Designing a minibinder for a bacterial stabilization protein

The starting design is a minibinder of 93 residues that lays its first strand alongside a strand of its target, a bacterial stabilization protein, and also reaches the target's helices. Every structure and outcome here is a computed estimate, and none has been measured.

Target sequence: MKLRYTLPALADLDSILTYVAEASPRGAARVQQRIQHVIDLLLTHPEIGLRTDDPDIRRLTTTPYPFLVFYEIGNEEIIIHAIRHGARDPGGMPGSHGSI

Starting design: GPSLASERDRDVVIERGADGVVRATLERTRPAPHRRIAPLPLWLNLRSPAPFIVEVDGREVEVEIEDFGDNNYRITIAALDDLRNRDIVIRPQ

Computed backbone of the complex, before any changes:
Amino acid sequence: MKLRYTLPALADLDSILTYVAEASPRGAARVQQRIQHVIDLLLTHPEIGLRTDDPDIRRLTTTPYPFLVFYEIGNEEIIIHAIRHGARDPGGMPGSHGSI
Amino acid sequence: GPSLASERDRDVVIERGADGVVRATLERTRPAPHRRIAPLPLWLNLRSPAPFIVEVDGREVEVEIEDFGDNNYRITIAALDDLRNRDIVIRPQ
Repeated sequence: MKLRYTLPALADLDSILTYVAEASPRGAARVQQRIQHVIDLLLTHPEIGLRTDDPDIRRLTTTPYPFLVFYEIGNEEIIIHAIRHGARDPGGMPGSHGSI
Repeated sequence: GPSLASERDRDVVIERGADGVVRATLERTRPAPHRRIAPLPLWLNLRSPAPFIVEVDGREVEVEIEDFGDNNYRITIAALDDLRNRDIVIRPQ
């Protein structure tokens, strides 16, 4: 199974890692490792994320970190659409459950 | 949810092969019909043993490397013409 990033998703990842690295370069390495591990899990267990309002999009948290990976299960590929910070209120996140 | 579909122009497709070689393709998802797009650098977050080399379309290129430790890097590939697919290969040495 192949891994596909949209350019916005890569930009999201770069922004997260740059932000963390300003405070802690070692913290950025750990966040990068954890996000990559979660994405690797999606390549073998694609359905572990929660569904969103968009029937094609799922989300998965990078526990213990507060980042959400938004992804799609494509034909023999996982498509990473976005990586967003979820600490603003997981129930109030933009999208499937945050508009109220 | 975020509107994640329709308007994207390019994706990066990544495979990690045997021997730790990483292949990345900068793919166009639609023709570039109506706007000039300025070439932009490509940032990739890479976990790899060092040293490694980077090839673009079969030719070795120099990249900027930021080392985060524990074999975690951000590499910056200088602006690529992205009006066609570009093939990127990262080979541990």

Residues are the binder's unless marked as the target's. Val12 and Ile14 form backbone hydrogen bonds with target Tyr5 and Leu3. Asp11 and Glu27 make salt bridges to target Arg4, as Glu15 does to target Lys2. Leu4, in a loop, rests against target Ile57, Phe70 and His81. Asn45, Arg47, Phe68 and Arg74 meet the helices. Each round is compared with the current lead, the best design so far.

1. How does predicted binding shift, if at all, with Phe68Leu + Asn72His? Result: It shifts downward. Phe68 lies against target Ala29, whereas the smaller leucine only grazes target Gln33. His72 gains a hydrogen bond to target Gln36, but the binder moves, and Leu4 loses target Ile57 and His81. Neither swap can be blamed alone, and the starting design remains the current lead.

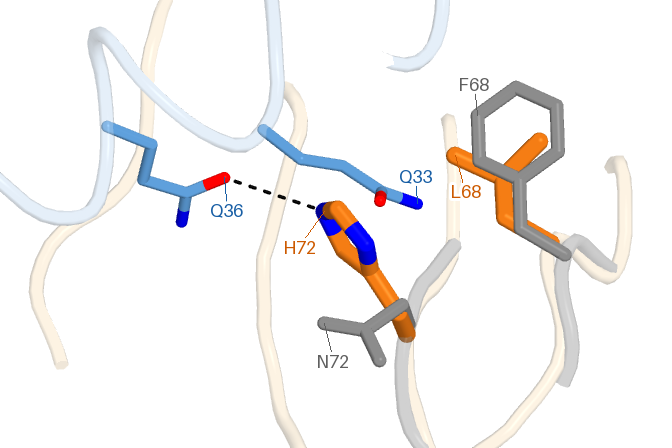
Phe68Leu + Asn72His near target Gln33 and Gln36, with the old binder laid onto the new pose, old side chains gray, new ones orange and target residues blue. Here and below, any dashes link polar atoms that lie close in one sampled model; only those that persist from model to model count as bonds in the text.

2. How would you characterise the predicted outcome of Leu4Phe? Result: Improved binding. Phenylalanine keeps leucine's contacts with target Ile57, Phe70 and His81 and also reaches target Ala82 and Arg84. The larger, flat ring probably covers this partly hydrophobic patch more fully. The swap is carried forward.

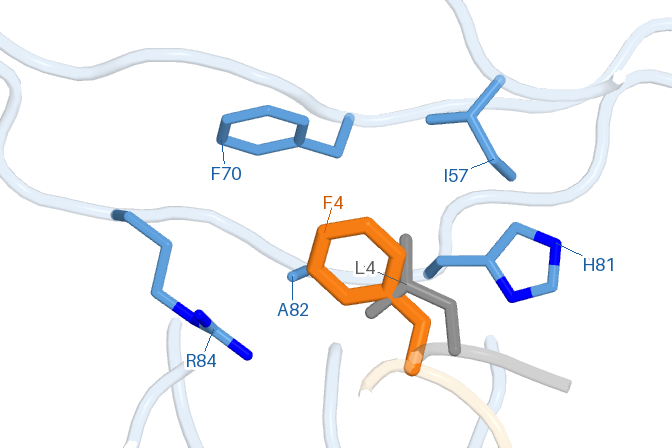
Leu4Phe with target Ile57, Phe70, His81, Ala82 and Arg84.

3. Does predicted binding get worse or better with Thr29His? Result: Worse, most likely. Thr29, in a loop, just brushes target Arg4, and histidine makes no lasting contact with the target. So small a change in contacts does little to explain the decline. Thr29 stays.

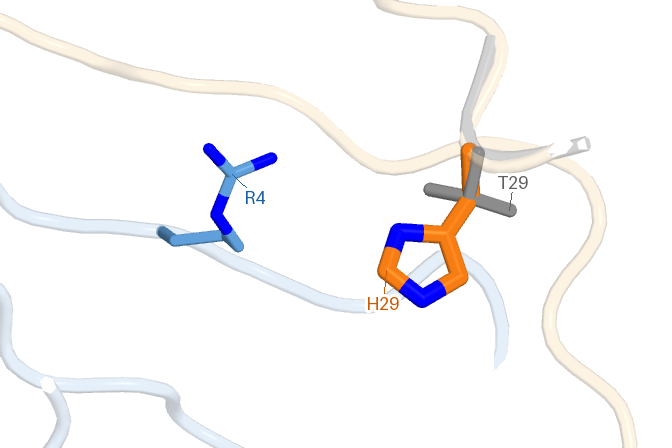
Thr29His beside target Arg4.

4. Which way, if either, does Glu27Gln move predicted binding? Result: It moves downward. On the second strand, the salt bridge from Glu27 to target Arg4 becomes a hydrogen bond from a neutral amide. Losing the charge attraction may be what costs this particular design, and the swap is set aside.

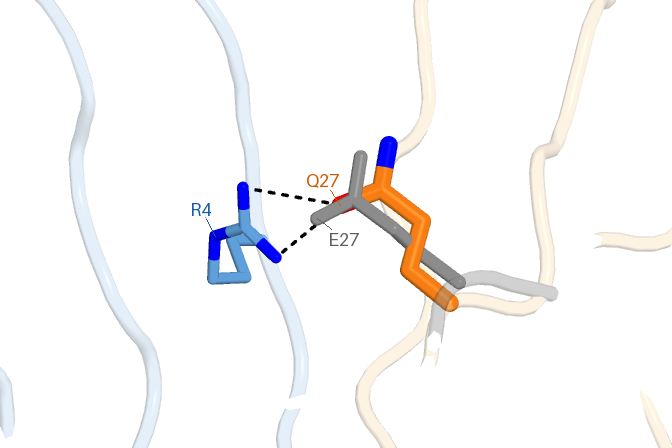
Glu27Gln beside target Arg4.

5. What is the predicted outcome of Asn45Asp? Result: Severely impaired binding. Asn45, on the third strand, lies against target Leu13 and Leu17. With aspartate there, the binder cannot be placed reliably. The side chains are similar in size, so the likely trouble is a negative charge pressed against hydrophobic surface. Asn45 stays.

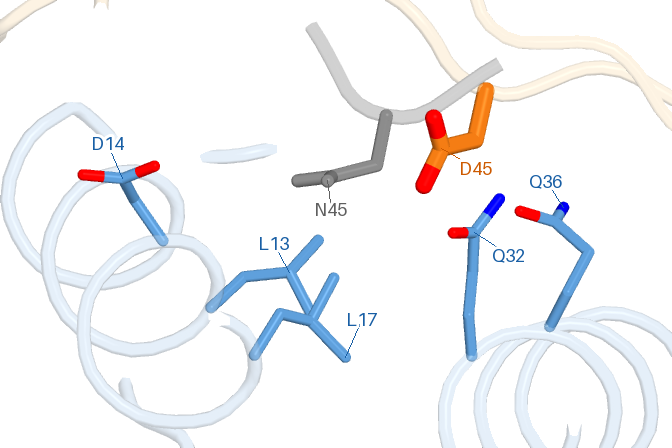
Asn45Asp with target Leu13, Asp14, Leu17, Gln32 and Gln36.

6. Is binding expected to get worse or better with Arg47Glu? Result: Better, most likely. Arg47, in a loop, leans against target Gln33, whereas glutamate hydrogen bonds to it. Asn72 also gains a hydrogen bond to target Gln32 and contact with target Gln33. A shorter side chain that accepts hydrogen bonds seems to suit these glutamines, and Glu47 joins Phe4 in the current lead.

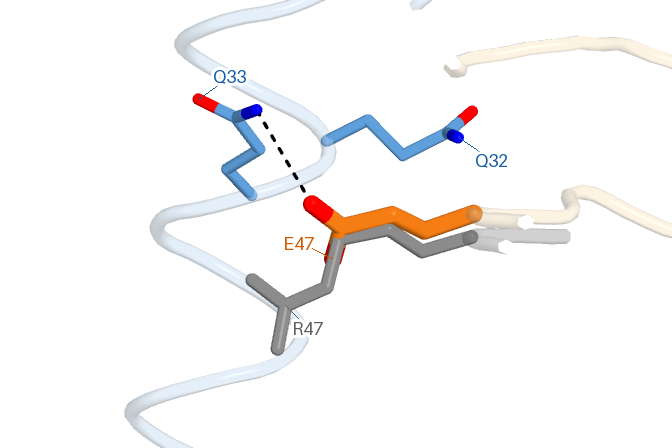
Arg47Glu with target Gln32 and Gln33.

7. Does predicted binding shift with Arg10Val? Result: It shifts downward. Arg10, on the first strand, rests against target Leu7, which valine hardly reaches. Arg8 also trades its contact with target Thr6 for one with target Leu7. Arginine's long hydrocarbon stem probably covers the leucine better than a short branched side chain can. Arg10 stays.

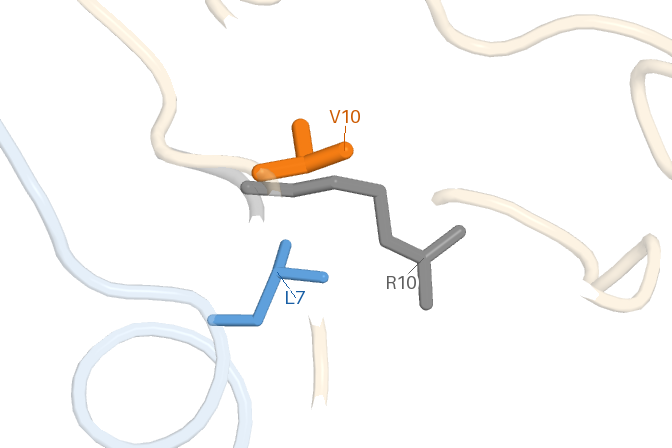
Arg10Val beside target Leu7.

8. How would you describe the predicted effect of Leu42Trp? Result: Greatly impaired binding. Leu42, on the third strand, only skims target Leu7 and Leu10, and with tryptophan no dependable arrangement of the complex emerges. Light contact need not mean spare room: the bulky rings may crowd the interface or disturb the binder's fold. The swap is dropped.

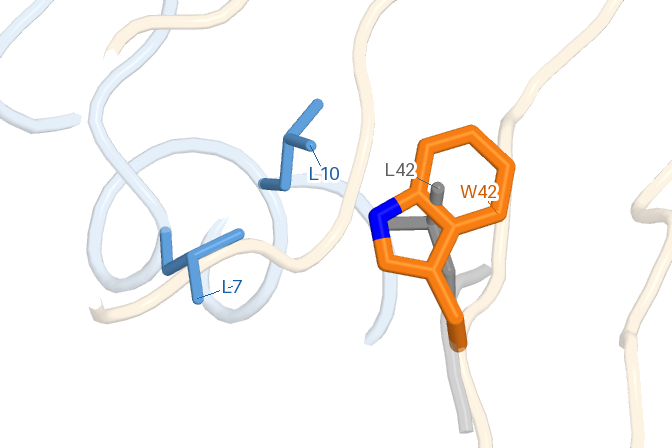
Leu42Trp near target Leu7 and Leu10, with the variant laid onto the earlier design's pose.

9. Does Glu27Asp make predicted binding worse or better? Result: Much worse, most likely. Aspartate keeps both the negative charge and the salt bridge to target Arg4, so the contacts do not explain the drop. It is shorter than glutamate and generally less suited to strands, either of which might matter. Glu27 stays.

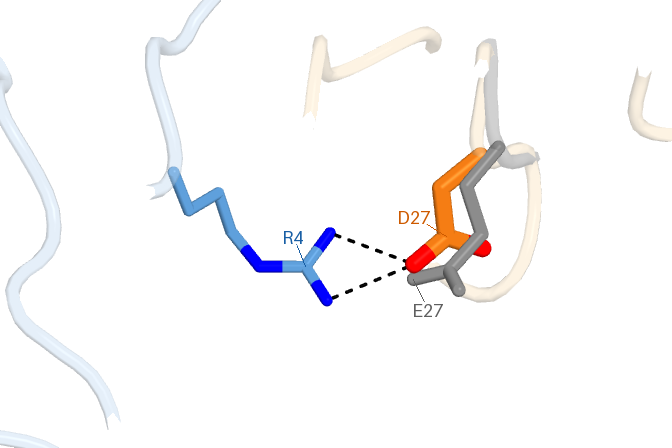
Glu27Asp beside target Arg4.

10. How, if at all, does Leu42Phe shift predicted binding? Result: It shifts far downward. Leucine's light touch on target Leu7 and Leu10 again gives way to a complex whose arrangement is uncertain. Phenylalanine is smaller than tryptophan, but both are rigid and aromatic, which suggests that this position accommodates rings poorly. Leu42 stays.

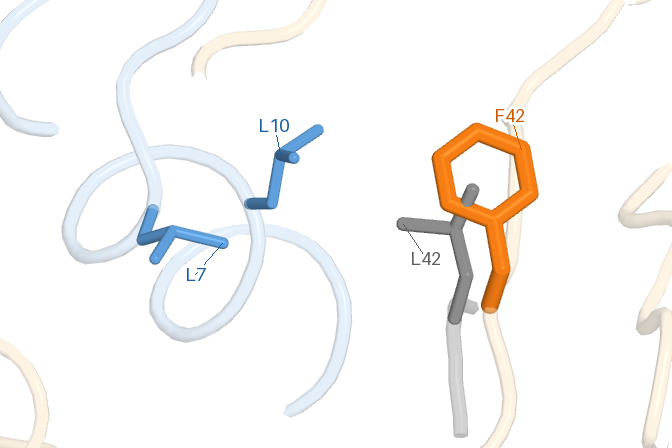
Leu42Phe near target Leu7 and Leu10.

11. What binding outcome is predicted for Arg8Lys + Asn72His? Result: Impaired binding. Arg8 lies against target Thr6, close to the like charge of target Arg4, whereas lysine only grazes target Pro8. His72 keeps asparagine's contacts with target Ala29, Gln32 and Gln33 but loses its hydrogen bond to target Gln32. Either loss could contribute, and neither swap is kept.

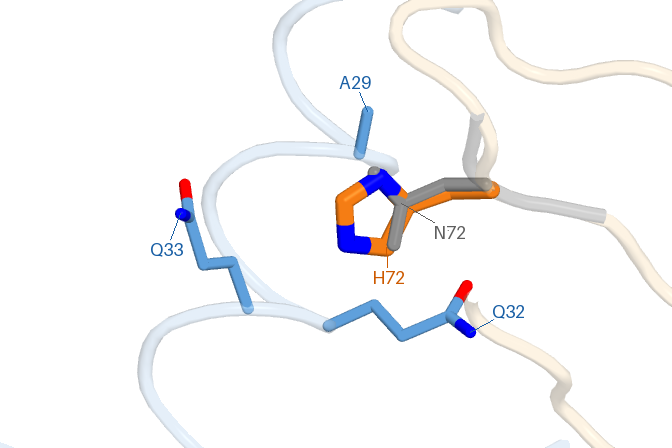
The Asn72His swap with target Ala29, Gln32 and Gln33.

12. Would you expect worse or better binding with Val13Gln? Result: Far worse, most likely. Val13 sits against target Lys2 and Arg4, between the binder residues that pair with the target's backbone. With glutamine, the binder has no trustworthy placement. Valine favors strands and can nestle against the stems of charged side chains, and a flexible, polar residue probably does both less well. Val13 stays.

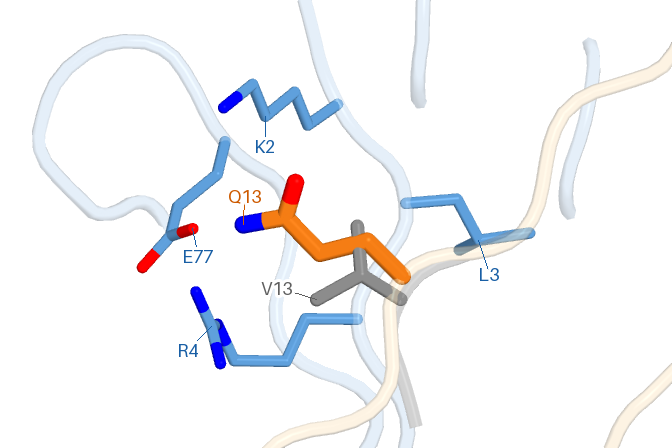
Val13Gln near target Lys2, Leu3, Arg4 and Glu77, with the variant laid onto the earlier design's pose.

13. Where does predicted binding go with Phe4Leu? Result: It goes sharply downward. In the current lead, Phe4 touches target Ile57, His81 and Ala82. Restoring the original leucine, now alongside Glu47, leaves the binder's position in doubt. This agrees with round 2 and suggests that the ring is an anchor. Phe4 stays.

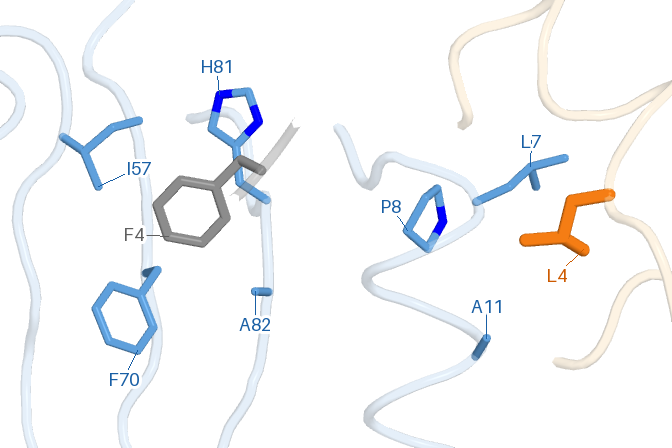
Phe4Leu near target Ile57, Phe70, His81 and Ala82, with the variant laid onto the earlier design's pose.

14. How would you characterise the predicted effect of Glu15Tyr + Leu42Gln? Result: Heavily impaired binding. In the current lead, Glu15 brushes target Lys2, and Leu42 brushes target Leu7 and Leu10. Neither replacement holds a contact. Pro41 and Trp43 pick up those leucines, but Arg10 no longer rests on target Leu7, nor Arg74 on target Asp14. The blame cannot be divided, and both swaps are dropped.

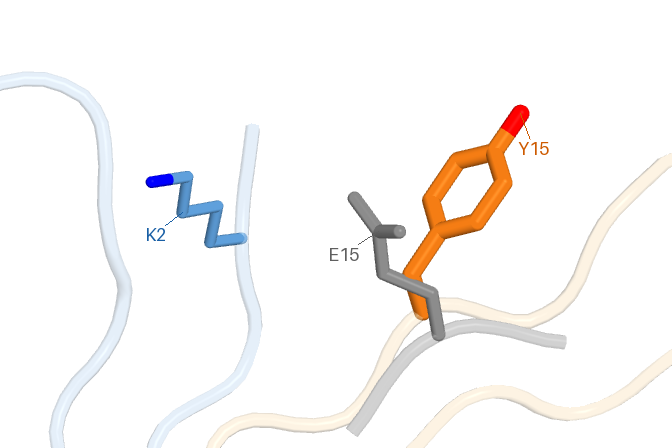
The Glu15Tyr swap beside target Lys2.

15. Does predicted binding get worse or better with Glu27Gln + Pro39Tyr? Result: Far better, most likely. Gln27 again replaces the salt bridge to target Arg4 with a hydrogen bond. Neither proline nor tyrosine at position 39 makes lasting target contact, yet their strand, the third, sits differently. Pro41 meets target Asp14, and Trp43 hydrogen bonds to that aspartate and lies against target Leu17. Asn45 leaves target Leu13 and Gln32, and Leu46 loses its backbone hydrogen bond to the latter. Removing proline's backbone constraint may let the strand resettle. Glu27Gln alone fared worse on an earlier lead, but Pro39Tyr is never tried alone, so the credit belongs to the pair. Both are carried forward.

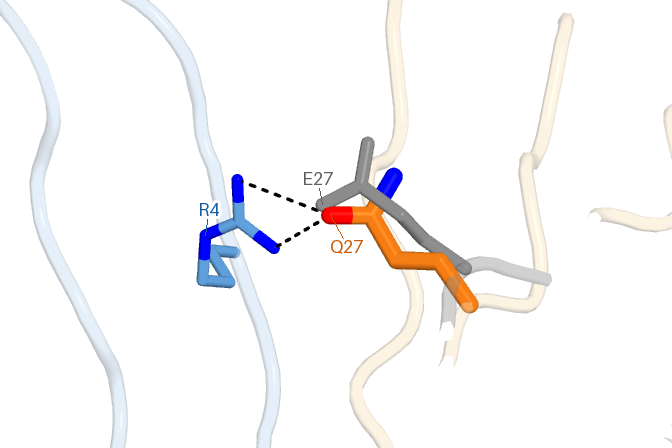
The Glu27Gln swap beside target Arg4.

16. Is any shift in binding predicted with Asn72His? Result: It hardly shifts. Histidine keeps the contacts with target Ala29, Gln32 and Gln33 but gives up the hydrogen bond to target Gln32, and Asn45 loses a backbone hydrogen bond to target Gln36. Those bonds seem dispensable here. The other swaps may therefore explain rounds 1 and 11, though the leads differ. Asn72 stays.

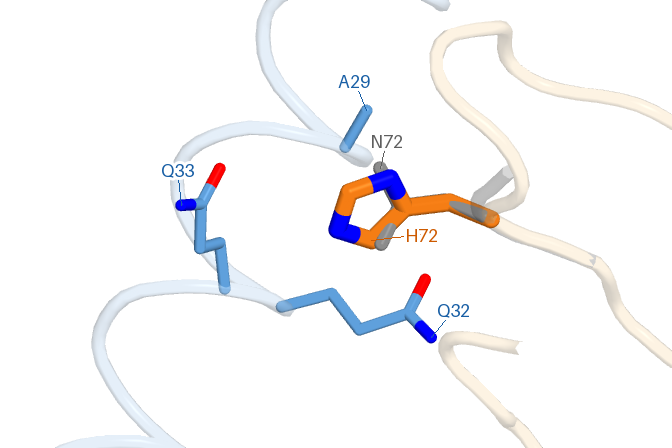
Asn72His with target Ala29, Gln32 and Gln33.

17. What outcome is expected from Leu26Phe? Result: Impaired binding. Leu26, on the second strand, lightly touches target Leu7, and phenylalanine loses that touch. Ser3 gains a hydrogen bond to target Asp54 and Phe4 reaches target Arg84, so the contacts give no clear explanation. The current lead is unchanged.

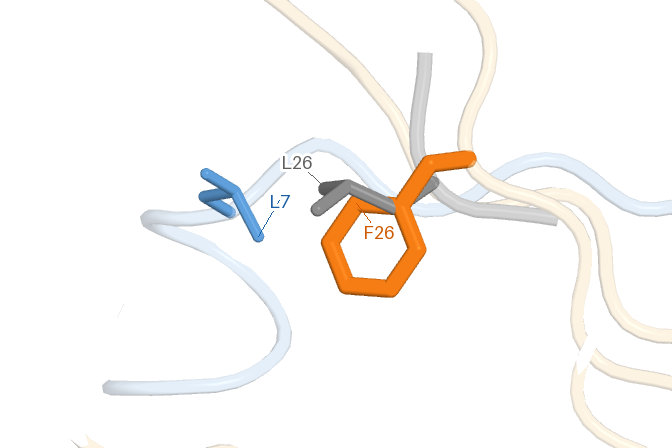
Leu26Phe near target Leu7.

18. Is predicted binding worse or better with Phe68Tyr? Result: Most likely neither. Both rings lie against target Ala21 and Pro25, so the added hydroxyl appears tolerated. Target Gln32 gains a backbone hydrogen bond from Trp43 while losing one from Leu44, along with its contacts with Asn72. Phe68 stays.

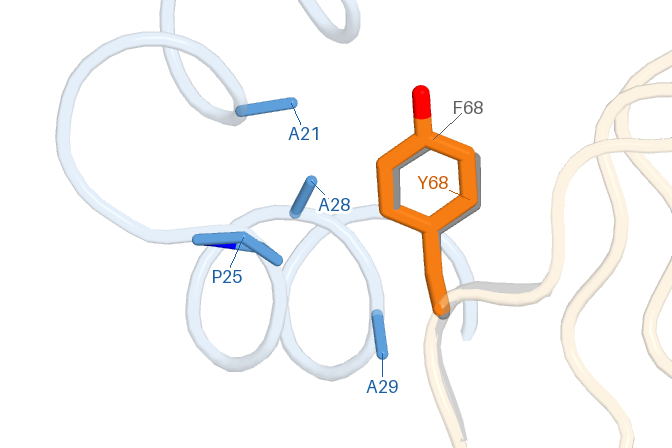
Phe68Tyr with target Ala21, Pro25, Ala28 and Ala29.

The best design overall comes from round 15 and carries Leu4Phe + Glu27Gln + Pro39Tyr + Arg47Glu. It is predicted to bind far better than the starting design, with a confidently modelled interface.

Final design: GPSFASERDRDVVIERGADGVVRATLQRTRPAPHRRIAYLPLWLNLESPAPFIVEVDGREVEVEIEDFGDNNYRITIAALDDLRNRDIVIRPQ

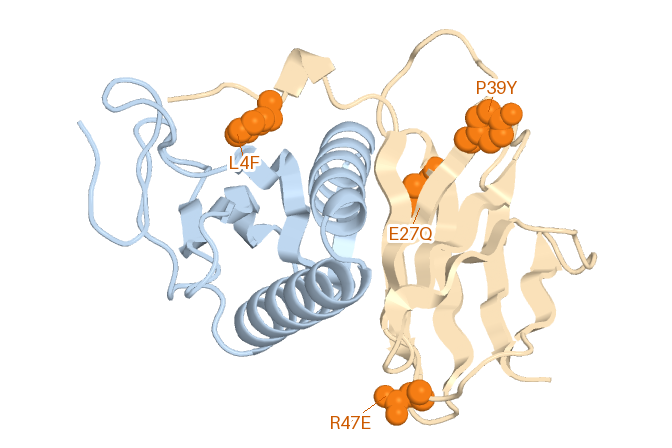
The whole final complex, with the target pale blue, the binder pale orange and side chains that differ from the start shown as orange spheres.

The predictions favor a binder that pairs its strand with target Leu3 and Tyr5 through Ile14 and Val12, with a strand-friendly valine at 13, an acidic Asp11 facing target Arg4, and a long side chain at 10 over target Leu7. They also favor an aromatic ring at 4 against target Ile57, Phe70, His81 and Ala82.

On the target's helices, the modelled interface rests on Trp43 against target Asp14, Leu17, Thr18 and Gln32, a positive Arg74 bridging to target Asp14, and phenylalanine or tyrosine at 68 over target Ala21 and Pro25. Glutamate is preferred to arginine at 47, while 72 accepts asparagine or histidine. Gln27 is favored only in combination with Tyr39.

The predictions argue against aspartate at 27 or 45, aromatic rings at 26 or 42, histidine at 29, glutamine at 13, valine at 10 and a return to leucine at 4.